The target is a YdhR family protein from Mycobacteriales. The binding site combines a helical surface, an adjoining loop and part of a strand, with exposed methionines among polar and charged residues. The binder is a helical minibinder of 64 residues.

Target sequence: MHAQLITYKPAGIDNDRYAAEFIEPFTEYFAGLDTLVTKVWFGSPDTPVHGGFYVWQNKEAMDAFMSSDAAKDIMSREYITELTSQDWPVNVPSSIRSRGLSEANAV

Starting binder: SNVSKKDRRYIEFMIKYYLQHFDDGEITKQETFDNVRDVLADLGVPEEAPVFLAEVDKGIRELQ

Structure prediction before any mutation:
């Protein structure tokens, strides 16, 4: 398993358009992505920093997403500014013990 | 250049992504260049390599 933190600052788009054009369609995209173990979305309309914490099945799954048409679309949007990504291998036993992962997802 | 603003944003981010993996020891210097070439080829702009690979080279020097 491989963890990824992506952060960005939405700018030049109002909250209703951001929700309709970005949050909603990409929620459905990630919900259907079998190589994604879990994603925690963060940020609210009142906060400047948005993003997600991803757990991928492996680093190769993350790399495949980052090269995908969906990632190209996300990263190229004018209102997605200051985009960053960092990634690490997951400590699976510790993450299960502290309820960051379920045993079913870790197998 | 033949690179759209949309594609430039993506390329610039992918350069940072691969430079981070180089800095973390996950990929070699040569793999960093090769991965960025692959991004350009996939986008249909392999002729832009001199511009973007110069940016990669600069990033590698700053990390060393």
């Amino acid at each position: 398993m491989h963890a990824q933190l992506i952060t960005y600052k939405p700018a030049g788009i109002d909250n209703d358009r951001y929700a309709a054009e970005f949050i909603e369609p990409f929620t459905e995209y990630f919900a259907g992505l079998d190589t994604l173990v879990t994603k925690v979305w963060f940020g609210s309309p009142d906060t400047p920093v948005h993003g997600g914490f991803y757990v991928w099945q492996n680093k190769e799954a993350m790399d495949a997403f980052m090269s995908s048409d969906a990632a190209k679309d996300i990263m190229s949007r004018e209102y997605i500014t200051e985009l960053t990504s960092q990634d690490w291998p997951v400590n699976v036993p510790s993450s299960i013990r502290s309820r960051g992962l379920s045993e079913a997802n870790a197998v | 250049s033949n690179v759209s603003k949309k594609d430039r944003r993506y390329i610039e981010f992918m350069i940072k992504y691969y430079l981070q993996h180089f800095d973390d020891g996950e990929i070699t210097k040569q793999e960093t260049f090769d991965n960025v070439r692959d991004v350009l080829a996939d986008l249909g702009v392999p002729e832009e390599a001199p511009v973007f690979l110069a940016e990669v080279d600069k990033g590698i020097r700053e990390l060393q």

All structures and binding effects described here are inferred by computation, and none has been observed experimentally. Each variant makes one substitution in the reference, the best design up to that point, and is compared with it.

## Variant 1: position 10

What does leucine in place of Tyr10, in the binder's first helix, do?

Result: Computed binding goes down sharply. Tyr10 lies against target Lys72 and Met75 and hydrogen bonds to the backbone of Met66. Leucine is shorter and cannot make that bond, a possible cause, but the variant has no reliable modelled placement to inspect.

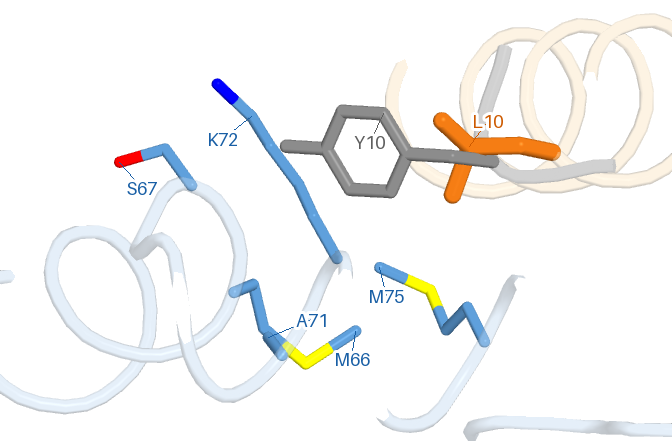
Leucine (orange) in place of Tyr10 (gray), with target residues in blue, including Met66, Lys72 and Met75. These views use one predicted model apiece and draw its polar contacts as dashes; the description keeps to bonds found in a majority of the models.

## Variant 2: position 14

How does the binder fare with glutamate in place of Met14, one turn along?

Result: It is expected to be a much weaker binder. Met14 rests on target Met66, whereas the variant cannot be positioned with confidence. A charged group is probably a poor partner for this nonpolar surface.

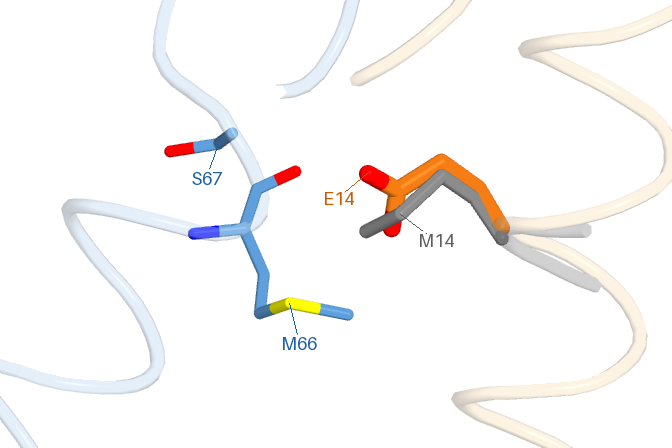
Glutamate in place of Met14, with target Met66 and Ser67.

## Variant 3: position 21

What follows from asparagine in place of His21, toward the end of the first helix?

Result: The substitution is predicted to diminish binding. His21 hydrogen bonds to target Asp87, but asparagine only grazes Lys59, Asp63 and Asp87. Although polar, it may be too short to hold the carboxylate.

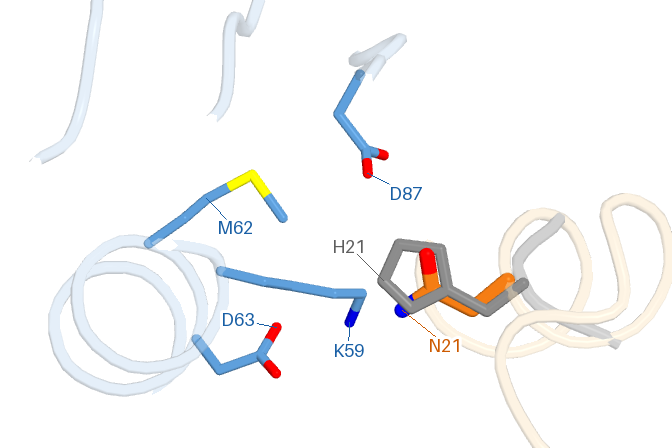
Asparagine in place of His21, with target Lys59, Asp63 and Asp87.

## Variant 4: position 20

What is the effect of aspartate in place of the neighbouring Gln20?

Result: Computed binding is about the same. Gln20 hydrogen bonds to target Asp87 and the Ser85 backbone and leans on Gln86, while aspartate makes no lasting contact. Those interactions apparently contribute little overall. The reference is still the starting design.

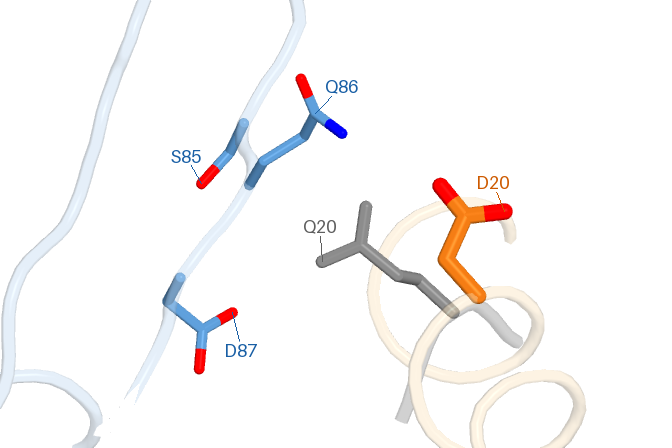
Aspartate in place of Gln20, with target Ser85, Gln86 and Asp87.

## Variant 5: position 17

How does phenylalanine in place of Tyr17, in the first helix, compare?

Result: It is expected to enhance affinity, and this variant becomes the reference. Both rings lie against target Met62 and Met66. Removing the hydroxyl gives up a hydrogen bond to Asp63, but the ring gains contact with Ser85. It may settle better when there is no hydroxyl to accommodate.

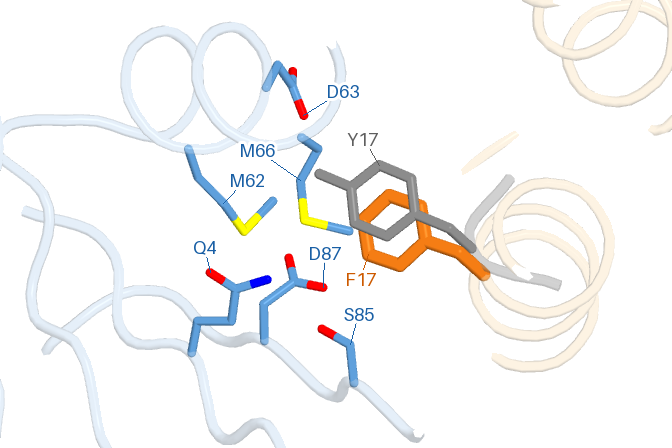
Phenylalanine in place of Tyr17, with target Met62, Asp63, Met66 and Ser85.

## Variant 6: position 9

What happens with valine in place of Arg9, early in the first helix?

Result: The variant is inferior by the score. In the current reference, Arg9 hydrogen bonds to the backbone of target Ser76, Arg77 and Ile80 and lies along Ser76 and Glu78. Valine merely brushes Met75 and Ser76. This loop seems to call for a long side chain that can donate hydrogen bonds to its carbonyls.

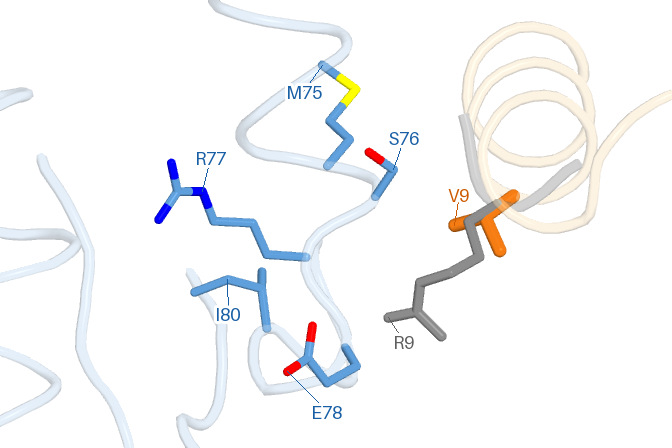
Valine in place of Arg9, with target Ser76, Arg77, Glu78 and Ile80.

## Variant 7: position 42

In the binder's second helix, what does leucine in place of Asp42 do?

Result: Computed binding goes down. Asp42 forms a salt bridge with target Lys72, while leucine makes only faint contact with Ser67. Binder Asp7 now pairs with Lys72, but this does not appear to make up for losing a polar partner at position 42.

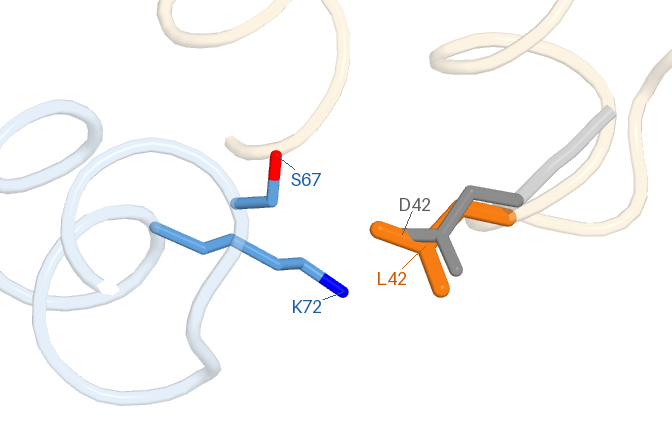
Leucine in place of Asp42, with target Ser67 and Lys72.

## Variant 8: position 10

How does the design respond to tryptophan in place of Tyr10?

Result: The substitution is expected to reduce affinity. Tryptophan spreads across target Ala71, Lys72, Met75 and Ser76 but lacks the bond to the Met66 backbone. Binder Arg9 loses its packing against Ser76 and Glu78, and binder Phe13 loses Met75. Target Lys72 gains a salt bridge with binder Asp7 but also comes near the similarly charged binder Lys6. The larger ring may be disturbing its neighbours.

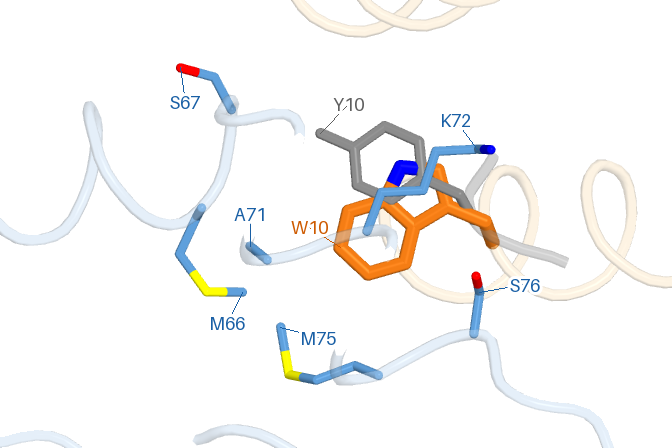
Tryptophan in place of Tyr10, with target Met66, Ala71, Lys72, Met75 and Ser76.

## Variant 9: position 42

What comes of serine in place of Asp42?

Result: Predicted affinity is essentially unchanged, and the reference keeps aspartate. The salt bridge with target Lys72 becomes a hydrogen bond. Taken with the leucine variant, this suggests that a polar partner for the lysine matters more than a full negative charge.

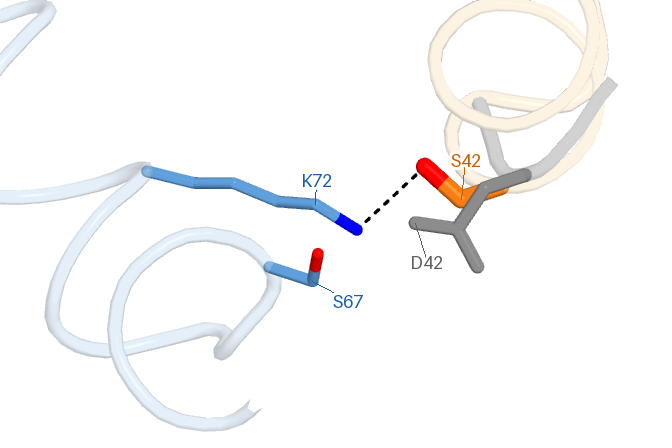
Serine in place of Asp42, with target Ser67 and Lys72.

## Variant 10: position 5

What does asparagine in place of Lys5, near the start of the first helix, do?

Result: The two designs are about level by the score, so lysine stays. Lys5 only skims target Glu78, and asparagine has no persistent contact. Such a marginal meeting of opposite charges seems to be worth little.

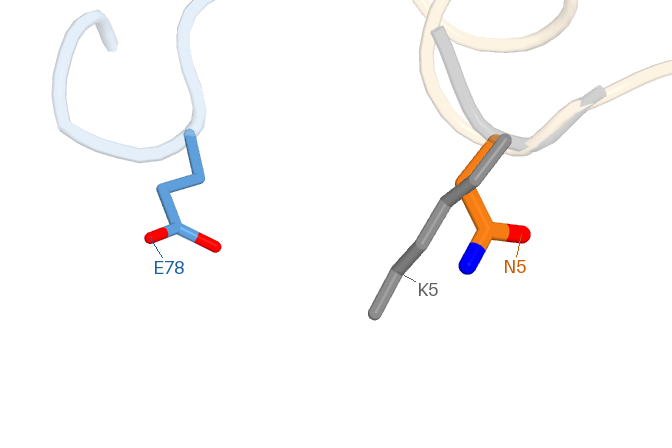
Asparagine in place of Lys5, with target Glu78.

## Variant 11: position 14

How does tryptophan in place of Met14 affect the binder?

Result: It is predicted to diminish binding greatly. Met14 lies against target Met66, but no dependable bound arrangement emerges for tryptophan, so contacts cannot explain the loss. Together with the glutamate variant, it suggests that this spot suits a flexible nonpolar chain and tolerates neither charge nor a bulky ring.

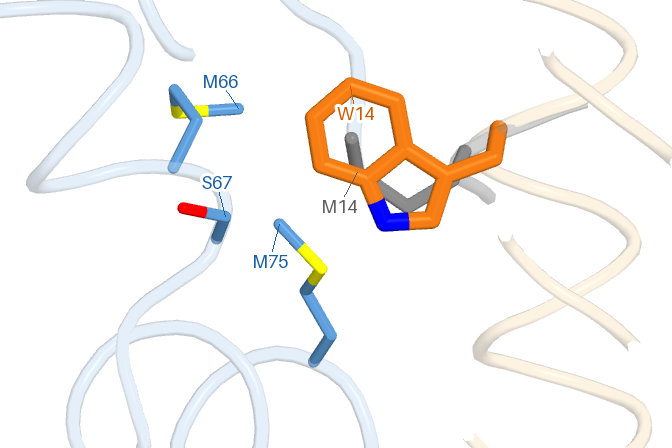
Tryptophan in place of Met14, with target Met66, Ser67 and Met75.

## Variant 12: position 21

What is the effect of lysine in place of His21?

Result: The variant is expected to be a stronger binder and becomes the reference, retaining Phe17. The hydrogen bond to target Asp87 turns into a salt bridge. Lysine has the reach and positive charge that asparagine lacks. This apparently outweighs the loss of two other contacts, binder Met14 with target Met66 and binder Gln20 with the target Ser85 backbone.

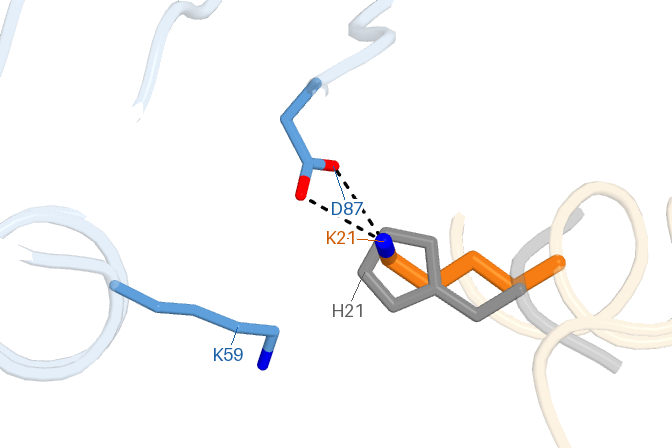
Lysine in place of His21, with target Lys59 and Asp87.

## Variant 13: position 47

What follows from glycine in place of Glu47, in the binder's third helix?

Result: Computed binding hardly moves, and glutamate is kept. Neither residue has a stable contact with the target. Glycine tends to destabilize helices, but no such cost is evident in this comparison.

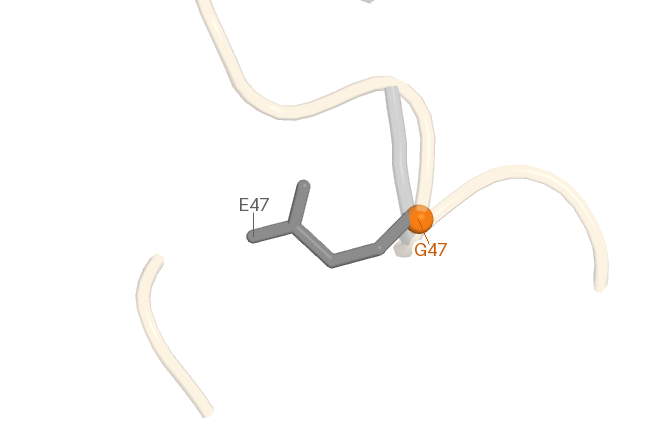
Glycine in place of Glu47, with no target residue near enough to be drawn.

## Variant 14: position 17

How does methionine in place of Phe17 compare?

Result: Affinity is expected to be reduced. In this reference, Phe17 sits against target Met66 and Ser85, which methionine hardly reaches. Being nonpolar is apparently not enough, and a broad, rigid ring probably covers this surface better than a narrow chain.

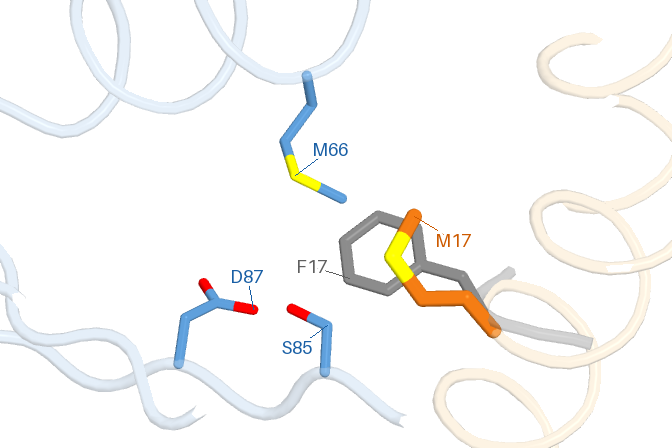
Methionine in place of Phe17, with target Met66, Ser85 and Asp87.

## Variant 15: position 13

What happens with tyrosine in place of Phe13, midway along the first helix?

Result: This variant is superior by the score and becomes the reference, with Phe17 and Lys21 carried forward. The ring keeps target Met75 and Leu83, gives up Met66, Thr84 and Ser85, and adds hydrogen bonds to the backbone of Ile80 and Glu82. Binder Met14 also regains Met66 and picks up Met75. The hydroxyl probably helps by tying the ring to the target's loop.

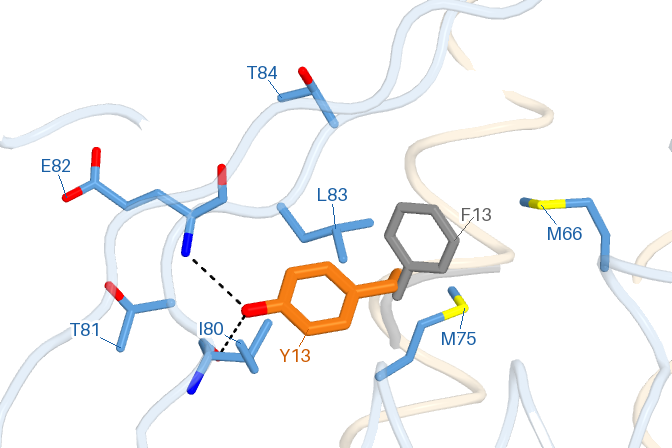
Tyrosine in place of Phe13, with target Met75, Ile80, Glu82 and Leu83.

## Variant 16: position 9

What does methionine in place of Arg9 do?

Result: Computed binding goes down steeply. Arg9 bonds to the backbone of target Ser76, Arg77 and Ile80, while the variant's position on the target is uncertain. Methionine is long but, like valine, has no side-chain hydrogen bond donor, so length alone seems insufficient.

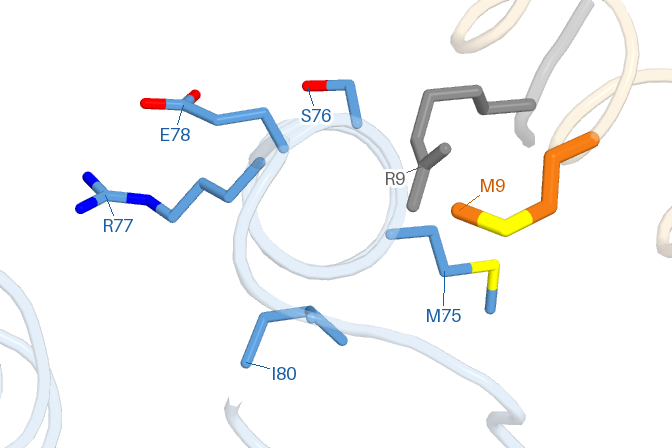
Methionine in place of Arg9, with target Ser76, Arg77, Glu78 and Ile80.

## Variant 17: position 6

How does the design fare with glutamine in place of Lys6, in the first helix?

Result: No appreciable change in binding is predicted, and lysine remains. Both side chains rest on target Ser76, so this contact does not appear to need a positive charge.

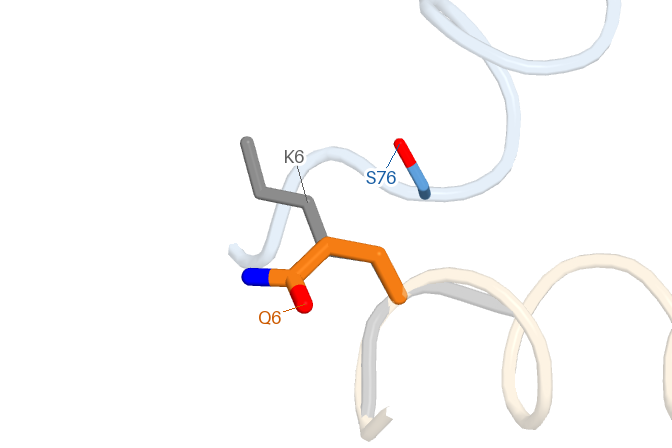
Glutamine in place of Lys6, with target Ser76.

## Variant 18: position 10

With Tyr13, Phe17 and Lys21 present, what is the effect of leucine in place of Tyr10?

Result: The variant is again expected to be a far weaker binder. Leucine keeps contact with target Lys72 and Met75 but loses the bond to the Met66 backbone. Binder Arg9 lets go of Ser76 and binder Met14 of Met66, although binder Glu26 gains a salt bridge with target Lys59. Both leucine and tryptophan lack the Met66 bond, suggesting that tyrosine's hydroxyl helps seat the helix.

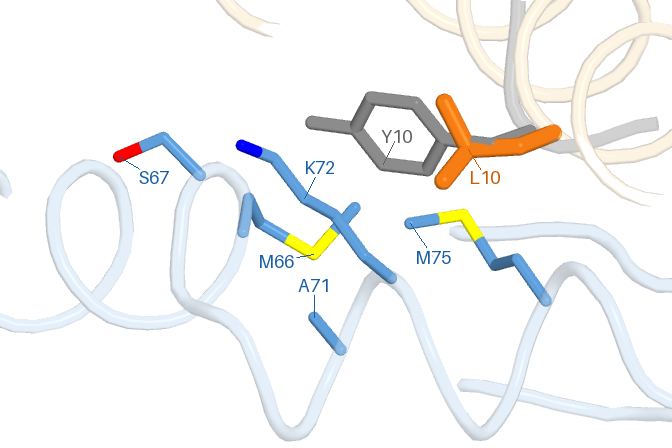
Leucine in place of Tyr10, with target Met66, Lys72 and Met75.

## Variant 19: position 13

What comes of arginine in place of Tyr13?

Result: It is markedly inferior by the score. Arginine touches target Met75 and Ile80 and bonds to their backbones, but loses tyrosine's contacts with Glu82 and Leu83. Binder Lys16 gains a bond to the Leu83 backbone, while binder Arg9 loses its bonds to Arg77 and Ile80. The two arginines may compete for the same loop, and the aromatic packing is gone.

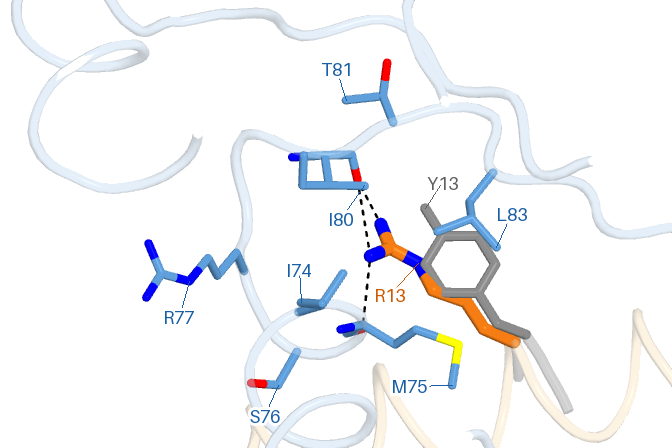
Arginine in place of Tyr13, with target Met75, Ile80 and Leu83.

## What the target wants

The best design has tyrosine in place of Phe13, phenylalanine in place of Tyr17 and lysine in place of His21. It is expected to be a much stronger binder than the starting design, and its interface is modelled with confidence.

Final binder: SNVSKKDRRYIEYMIKFYLQKFDDGEITKQETFDNVRDVLADLGVPEEAPVFLAEVDKGIRELQ

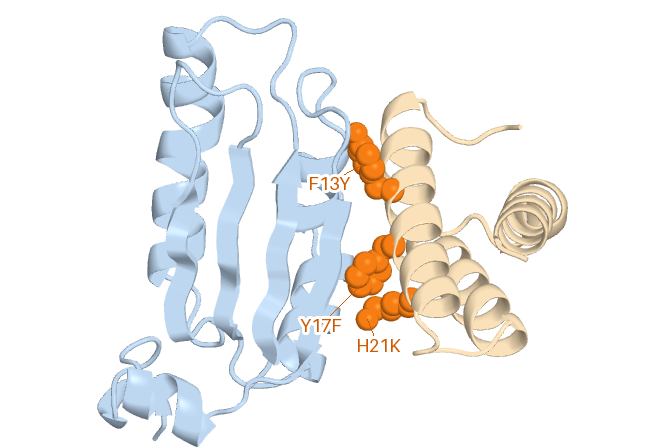
The final complex, with the target pale blue, the binder pale orange and the side chains that differ from the start as orange spheres.

The predictions favor an interface carried by one face of the binder's first helix. Arg9 supplies hydrogen bond donors for the target's backbone at Ser76, Arg77 and Ile80. Tyr10 and Tyr13 each combine a ring against target Met75 with backbone hydrogen bonds, Tyr10 to Met66 and Tyr13 to Ile80 and Glu82. Position 14 suits a flexible methionine against target Met66 and Met75, position 17 a plain aromatic ring against Met66 and Ser85, and position 21 a long, positive side chain for Asp87. On the second helix, position 42 suits a polar partner for target Lys72. Binder positions 5, 6, 20 and 47 tolerate the one substitution tried at each.

The predictions disfavor nonpolar residues at binder positions 9 and 42, leucine or tryptophan at 10, arginine at 13, negative charge or bulk at 14, a narrow chain at 17 and a short neutral side chain at 21.